# Reading a Two-Helix Minibinder on Profilin

The target is profilin from Anaeramoeba flamelloides, possibly one domain of a longer protein. The binder is a 91-residue minibinder.

Target sequence: MSWQEYLNNNLVNTGTVSSACILSLTGEMYASSEDFSLSSGEGHKLVQAFEDYTTILATGFYVSEQKFMVSRAEQNMILGRAGEKGIICIKTNQTIVVGIYNENTLEALKSVKKLAGYLTKQEY

Starting binder sequence: NQLDSFYALENEVIDVILEADDVPFSPDGEKIVDRIEKDIIKAYKELFKVVKKSADDDDGDDEEREERIRLRNEIRSLIRKLKEEIRKAKQ

In silico complex, binder last:
Amino acid sequence: MSWQEYLNNNLVNTGTVSSACILSLTGEMYASSEDFSLSSGEGHKLVQAFEDYTTILATGFYVSEQKFMVSRAEQNMILGRAGEKGIICIKTNQTIVVGIYNENTLEALKSVKKLAGYLTKQEY
Amino acid sequence: NQLDSFYALENEVIDVILEADDVPFSPDGEKIVDRIEKDIIKAYKELFKVVKKSADDDDGDDEEREERIRLRNEIRSLIRKLKEEIRKAKQ
């Protein structure tokens, strides 16, 4: 199963997120939904945020040229908000799964976690 | 205000859902947990609609206030049920 098939089948097609991607731990995009963009600088900074999230708690972070302020950060999970829009980033051993949503945090969270869990089971 | 209270409840829900995700439930336990989580999400979505309708107002009318209280109590009851399932699975 390709990265794009993982993303489409387990996250994009659920309808719980408006855009999504799967990143490597170097910040390169393994797969993305059609309207998702990420500069190399944004990708690198997001990876670094998982190593030290204290800075982004104060400054926020950028994805698709949108600034998100952090609402929750843990070792393997960063949640952010930009108004009613939100972002969920979950790190696995080899990936970061990212979902941007417009309405329901809990449904988006469950979908992003489910894909991250599935990738973890596939040893990614 | 009502939006701040809503986000505080959201954090409580996220905490328990994340805790449940770390528990290796039996197949029967998984079914119970899945149902509780679906019920939480449904009540949470209804509560958000009521809270948005009351945006910037502290109270709204009595009917809206009673509906917010009812939904909060429902969500908290479901959180307690989910915590009990987690406790049982850890024994």
């Amino acid at each position: 199963m390709s990265w794009q098939e993982y993303l489409n089948n387990n996250l994009v097609n659920t309808g719980t997120v408006s855009s999504a991607c799967i990143l490597s731990l170097t910040g390169e995009m393994y797969a993305s939904s059609e309207d998702f963009s990420l500069s190399s600088g944004e990708g690198h900074k997001l990876v670094q945020a998982f190593e030290d999230y204290t800075t982004i708690l104060a400054t926020g972070f950028y994805v698709s040229e949108q600034k998100f302020m952090v609402s929750r950060a843990e070792q393997n999970m960063i949640l952010g908000r930009a108004g009613e829009k939100g972002i969920i980033c979950i790190k696995t051993n080899q990936t970061i799964v990212v979902g941007i949503y417009n309405e329901n945090t809990l449904e988006a969270l469950k979908s992003v976690k489910k894909l991250a869990g599935y990738l973890t089971k596939q040893e990614y | 205000n009502q939006l701040d209270s809503f986000y505080a409840l959201e954090n409580e829900v996220i905490d328990v859902i994340l805790e449940a995700d770390d528990v290796p439930f039996s197949p029967d336990g998984e079914k119970i947990v899945d149902r509780i989580e679906k019920d939480i999400i449904k009540a949470y979505k209804e509560l958000f609609k009521v809270v948005k309708k009351s945006a910037d107002d502290d109270d709204g009318d009595d009917e809206e206030r009673e509906e917010r209280i009812r939904l909060r109590n429902e969500i908290r009851s479901l959180i307690r049920k989910l915590k009990e399932e987690i406790r049982k699975a850890k024994q």

Every structure and every verdict on binding here comes from computation; nothing was measured in a laboratory.

## The site

The target offers a greasy patch, with L106 and L109 on a helix and M77 and L79 on strands. Around it lie basic residues (R72, R81, K110, K113) and acidic ones (E74, E84, E103, E107). Two binder helices cover this surface. In the starting design, helix 1 brings Y7, E10, V13, I14, D15, L18 and D21, while helix 2 brings E37, I41, Y44, K45 and K52. Each step below changes the working design, meaning the best one so far.

## Along helix 1, with a look across to helix 2

Q: Step 1 makes two substitutions on helix 1, L18→D and D21→Q. L18 packs against target M77 and K113; D21 forms a salt bridge with target K113. What happens?

A: The pair is predicted to diminish binding, so the working design stays as it was. D18 gains salt bridges to target R72 and K113 but sits near the like-charged E74, and Q21 keeps only a hydrogen bond to K113. The likely cost is lost greasy packing and a weaker charge pairing, though the two changes cannot be separated.

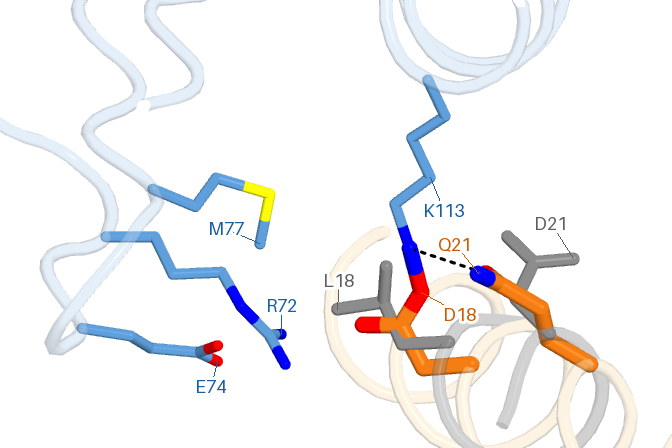
Close-up of L18→D and D21→Q, with the old side chains gray, the new ones orange and target residues R72, E74, M77 and K113 blue. In every panel, a dashed line is a polar contact in that particular model; a bond that most other predictions lack is treated as absent in the text.

Q: Step 2 is Y7→H, near the start of helix 1. Y7 lies against target R81. Does a smaller aromatic ring do the same job?

A: It is predicted to be harmless, neither gaining nor losing much, and Y7 is kept. H7 still packs on R81, perhaps because both residues present a flat ring to the arginine.

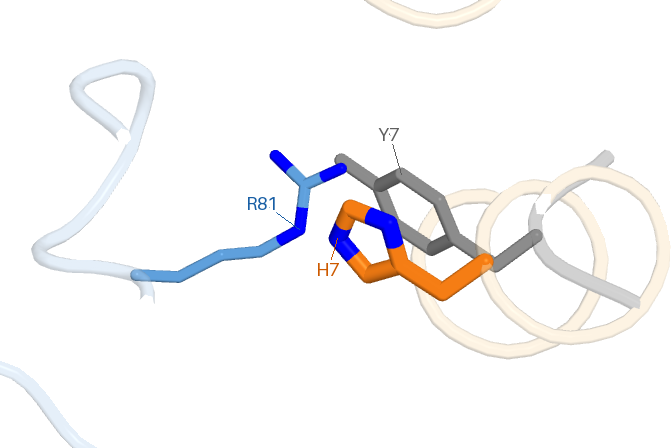
Close-up of Y7→H beside target R81.

Q: Step 3 combines N11→D on helix 1 with K52→Q on helix 2. N11 has only slight contact with target R72, while K52 packs on target E84 and forms a salt bridge with it. How does the exchange balance?

A: The double change scores level with the working design, which is not replaced. D11 gains a salt bridge with R72, while Q52 holds E84 by a hydrogen bond alone. One charge pair gained and one lost may roughly cancel.

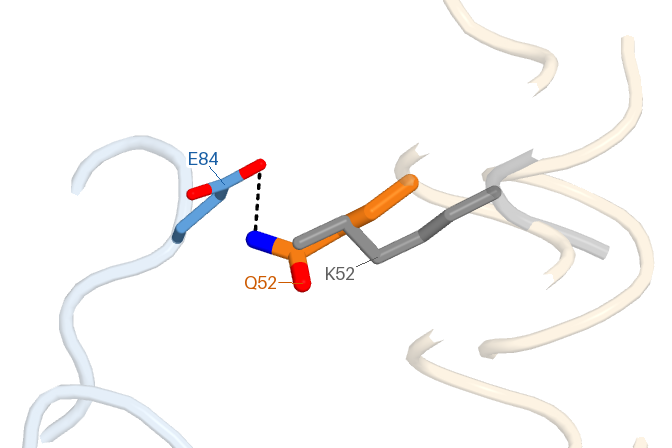
Close-up of K52→Q beside target E84.

Q: Step 4 is D22→K, close to the end of helix 1. D22 has no lasting contact with the target. Can reversing its charge matter?

A: It is predicted to boost binding, and K22 is carried forward. The new lysine has no lasting target contact either. Elsewhere L18 now packs on target R72, while K45 loses its packing on N104. These small shifts do not really explain the gain.

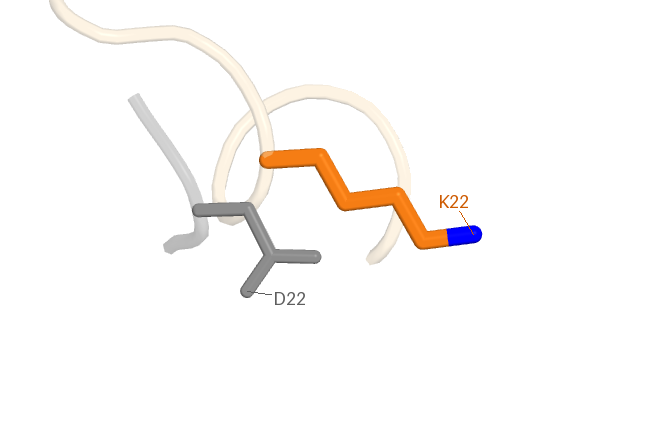
Close-up of D22→K, where no target residue is close enough to be drawn.

Q: Step 5 pairs I14→T on helix 1 with D59→G in a loop. I14 packs on target R72 and L109; D59 has no lasting contact. What follows from a smaller, more polar side chain at 14?

A: The result is expected to be a much weaker binder, and both changes are dropped. T14 only grazes R72, L79, L106 and L109, and K45 no longer packs on E107. Lost greasy surface at 14 is the likely cause, since G59 touches nothing, but the loop change was not tested alone.

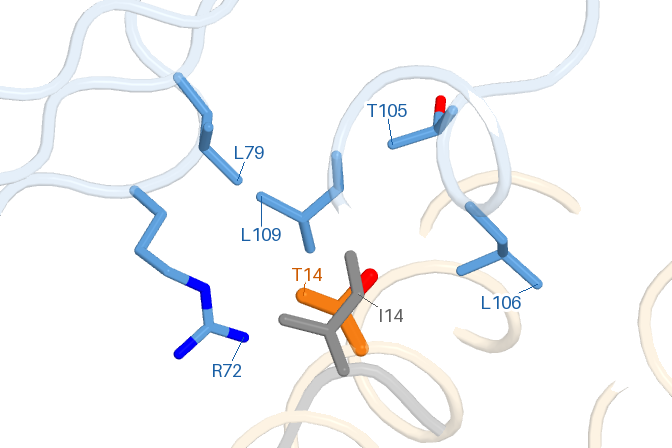
Close-up of I14→T with target residues R72, L79, T105, L106 and L109.

## The K110 edge and position 45

Q: Step 6 joins I17→V on helix 1 and K38→D on helix 2. I17 makes slight contact with target K113, and K38 has no lasting contact. What might an acid at 38 find?

A: The pair is predicted to be helpful, and V17 and D38 both join the working design. D38 forms a salt bridge with target K110, and the binder's D34 now does so too. V17 touches K113 as lightly as before. The added negative charge beside a lysine is a plausible reason, although the two changes came together.

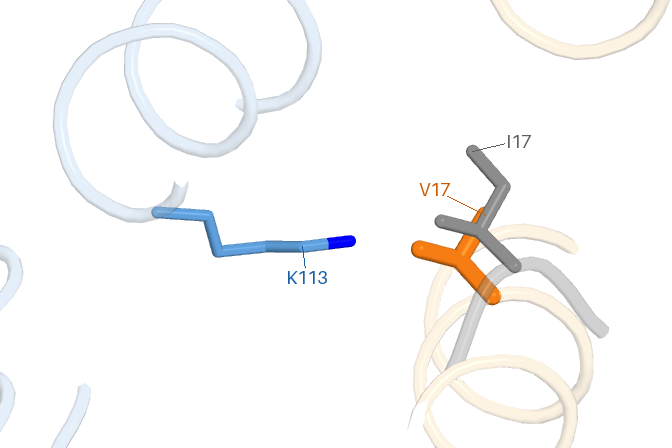
Close-up of I17→V beside target K113.

Q: Step 7 makes K45→R and V50→A, both on helix 2. K45 packs on target N104 and E107 and forms a salt bridge with E107; V50 has no lasting contact. Is one positive side chain as good as another?

A: This version is predicted to bind worse, so K45 and V50 stay. R45 keeps the salt bridge but loses the packing, and D34 loses its salt bridge with K110. Poorer fit at 45 may contribute, but the contacts cannot rule out a part for A50.

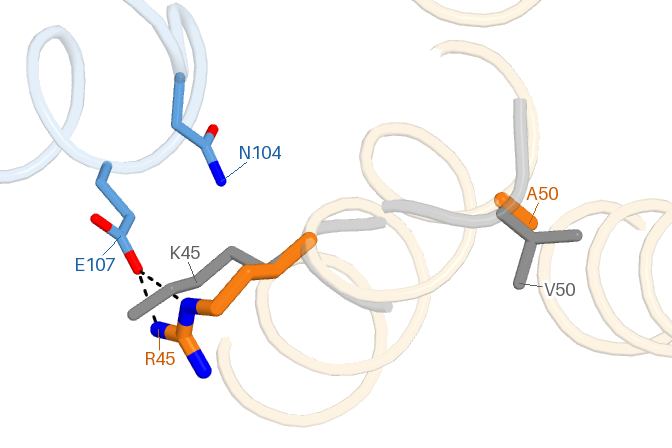
Close-up of K45→R and V50→A with target residues N104 and E107.

Q: Step 8 tries D34→S with K45→D, again on helix 2. D34 forms a salt bridge with target K110, and K45 pairs with E107 as described above. What do these changes of charge do?

A: They score below the working design, which is retained. S34 has no lasting contact. D45 gains a hydrogen bond to N104 but faces the like charge of E107, and E10 and I14 stop packing on L106. Both changes remove a favorable charge pairing, so either or both could be at fault.

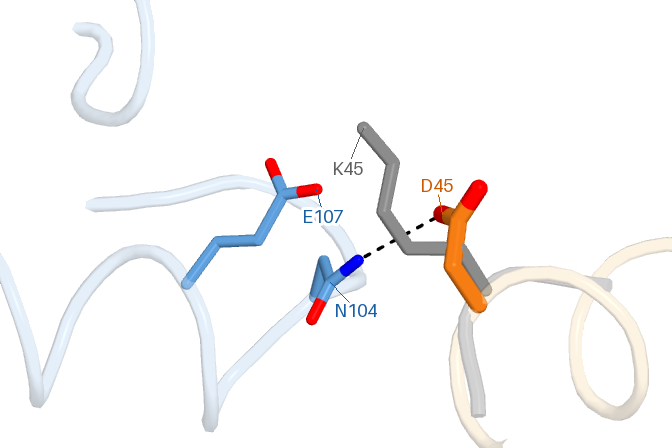
Close-up of K45→D with target residues N104 and E107.

## Positions facing R72, K110 and the greasy patch

Q: Step 9 is D15→G on helix 1. D15 forms a salt bridge with target R72. How much does the design depend on it?

A: Removing the side chain is predicted to be harmful, and D15 stays. G15 barely meets R72; E10 and I14 lose packing on L106, and L18 loses packing on R72. The missing negative charge opposite an arginine is the simplest explanation.

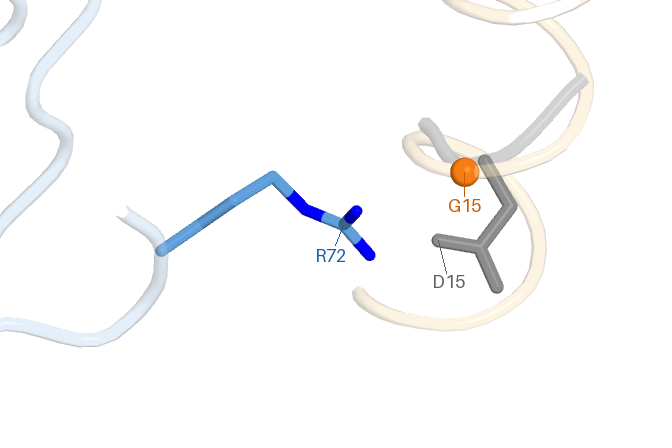
Close-up of D15→G beside target R72.

Q: Step 10 is E37→S on helix 2. In the working design E37 makes only light contact with target K110 and K113. Can so modest a contact be spared?

A: Apparently not: the serine version is predicted to bind far worse, and E37 is kept. S37 has no lasting contact, and D34 loses its salt bridge with K110. Loss of a negative charge near two lysines fits, though the few contacts lost seem small for so large a drop.

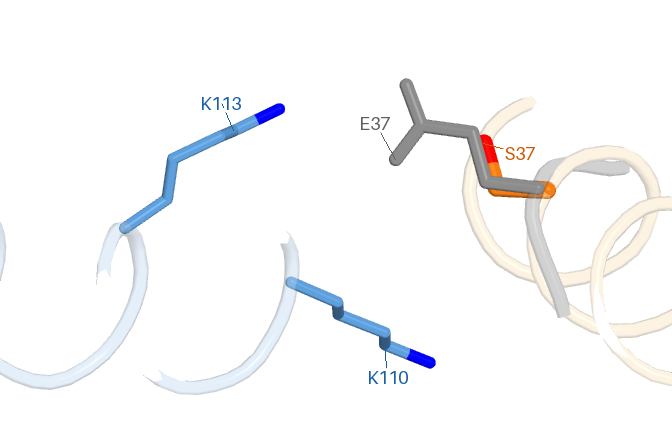
Close-up of E37→S with target residues K110 and K113.

Q: Step 11 returns to position 14 with I14→Q, alongside F48→L on helix 2. I14 now packs on target R72, L79, L106 and L109, and F48 packs on E103. Can a longer polar side chain replace isoleucine?

A: The combination is predicted to be a weaker binder, and neither change is adopted. Q14 makes a hydrogen bond to R72 in place of all that packing, while L48 still packs on E103. A polar group against greasy leucines is the likelier problem, but the pairing leaves some doubt.

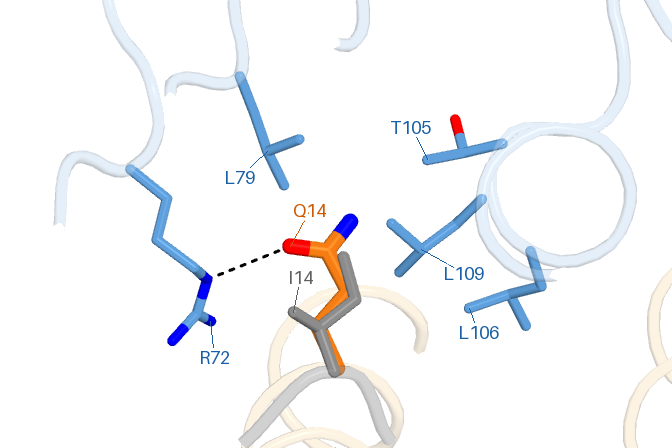
Close-up of I14→Q with target residues R72, L79, T105, L106 and L109.

Q: Step 12 is E37→A. The glutamate is the same one, lightly touching target K110 and K113. Does alanine behave differently from serine?

A: It too is predicted to diminish binding by a large margin, so E37 remains. A37 has no lasting contact; D34 again loses its salt bridge with K110, and E10 and I14 lose packing on L106. Two different uncharged residues fail alike in the predictions, which supports a role for the negative charge.

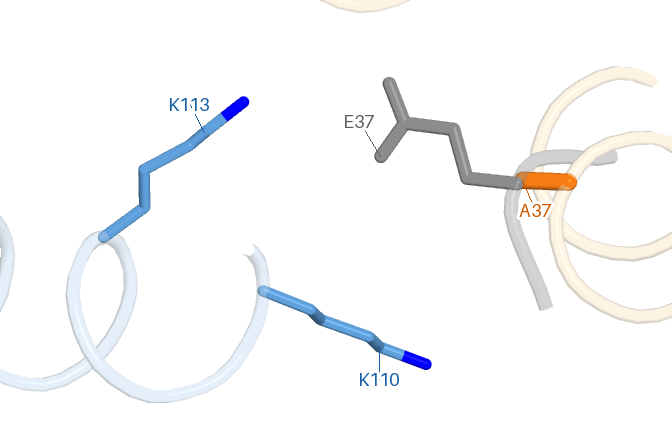
Close-up of E37→A with target residues K110 and K113.

## Helix 2 over L106 and E103

Q: Step 13 puts tyrosine at two places, I40→Y and F48→Y. I40 just reaches target L106, and F48 packs on E103. Do larger or more polar rings help?

A: Together they score below the working design, which is unchanged. Y40 packs on L106 and Y48 makes a hydrogen bond to E84, yet V13 and E10 lose packing on L106 and I14 loses it on R72. The bulk of Y40 may disturb helix 1's fit, though neither tyrosine was tried alone.

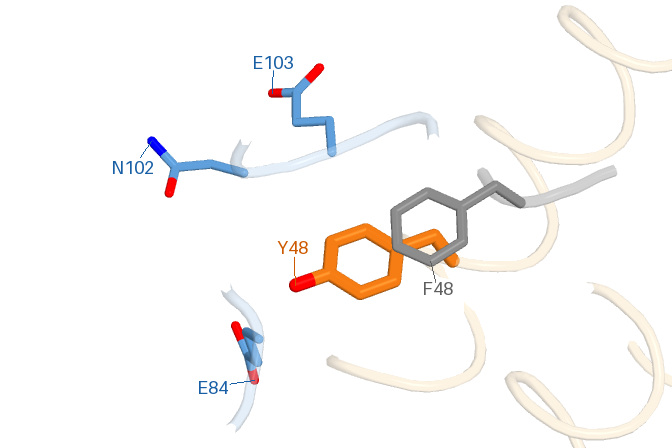
Close-up of F48→Y with target residues E84, N102 and E103.

Q: Step 14 takes Y44→F and F48→R together. Y44 packs on target L106, and F48 packs on E103. What do a plainer ring and a positive charge bring?

A: The pair is predicted to bind better, and F44 and R48 are both carried forward. F44 still packs on L106. R48 packs on E103 and adds a hydrogen bond to its backbone. A positive side chain suits this acidic spot, but the gain cannot be assigned to one change.

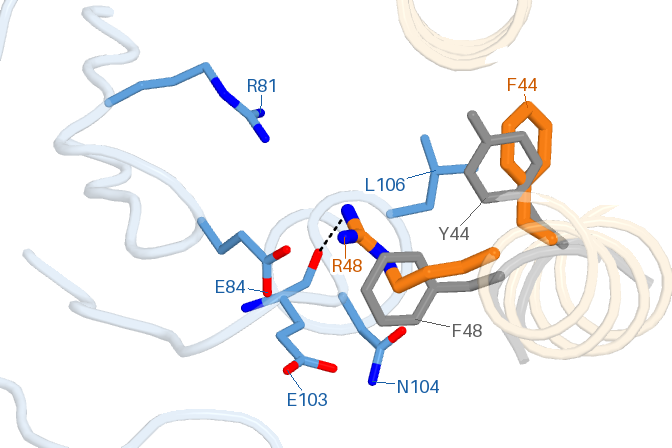
Close-up of F48→R and Y44→F with target residues R81, E84, E103, N104 and L106.

Q: Step 15 combines D15→Q on helix 1 with I41→N on helix 2. D15 forms its salt bridge with target R72, and I41 packs on L106, E107 and K110. Can polar, uncharged residues stand in for both?

A: The double change is predicted to be strongly harmful and is not kept. Q15 barely meets R72, and N41 has just a hydrogen bond to E107. I14 also loses packing on L106 and L109. A lost charge pair and lost greasy packing could both contribute.

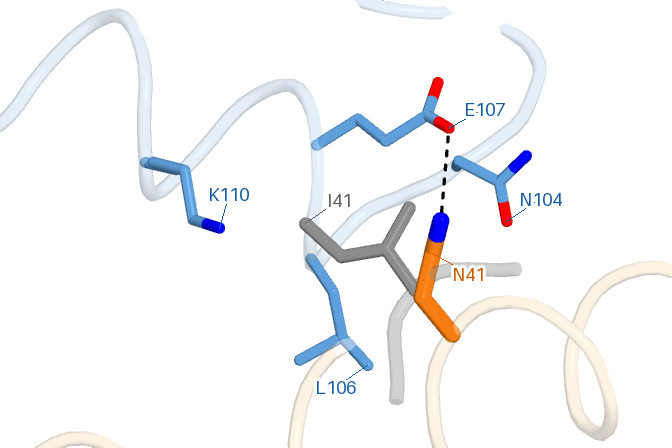
Close-up of I41→N with target residues N104, L106, E107 and K110.

Q: Step 16 is F44→H on helix 2. F44 packs on target L106. Does the ring need to be fully greasy?

A: Histidine is predicted to be harmless, with no clear change, so F44 stays. H44 still packs on L106, which suggests that an aromatic ring of either kind can fill this place.

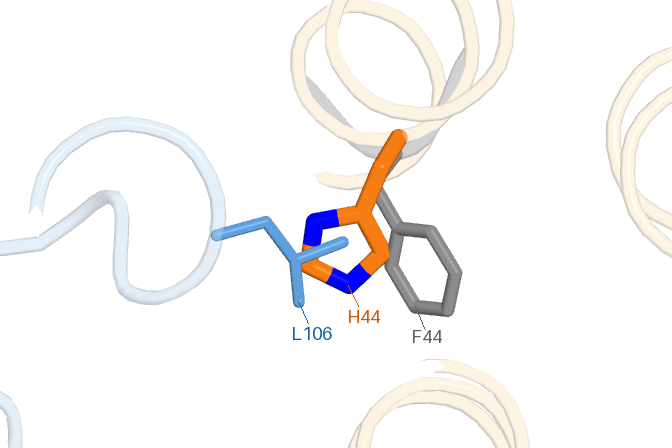
Close-up of F44→H beside target L106.

## The final design

The best design overall is the one from step 14, carrying D22→K, I17→V, K38→D, Y44→F and F48→R. It is predicted to bind far better than the starting design, and its modelled interface is a confident one.

Final binder sequence: NQLDSFYALENEVIDVVLEADKVPFSPDGEKIVDRIEDDIIKAFKELRKVVKKSADDDDGDDEEREERIRLRNEIRSLIRKLKEEIRKAKQ

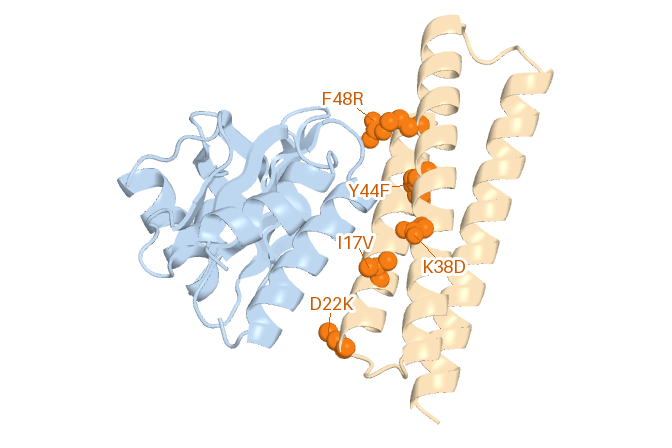
The whole final complex, with the target pale blue, the binder pale orange and the side chains that differ from the start shown as orange spheres.

## What this target wants from a binder

The predictions favor greasy side chains over the L106 and L109 patch. Isoleucine serves at 14 and 41; polar replacements there always accompany a predicted loss, though always alongside another change. Position 44 suits an aromatic ring, and phenylalanine and histidine look interchangeable.

Around that patch, charge should oppose charge. E37 has the clearest support, since serine and alanine each cause a large predicted loss on their own. D15, opposite R72, is also supported by a single substitution. Acids at 34 and 38 suit K110, but their evidence comes from paired changes. Lysine at 45 and arginine at 48 suit the acidic side near E107 and E103, with the same caution. Position 52 seems more tolerant, as glutamine there does no predicted harm alongside N11→D.

What to avoid is polar residues over the leucines, loss of the acids facing R72 and K110, and an acid placed near E74 or E107. K22 is a reminder of the limits: it helps in the predictions without touching the target, and the contacts do not say why.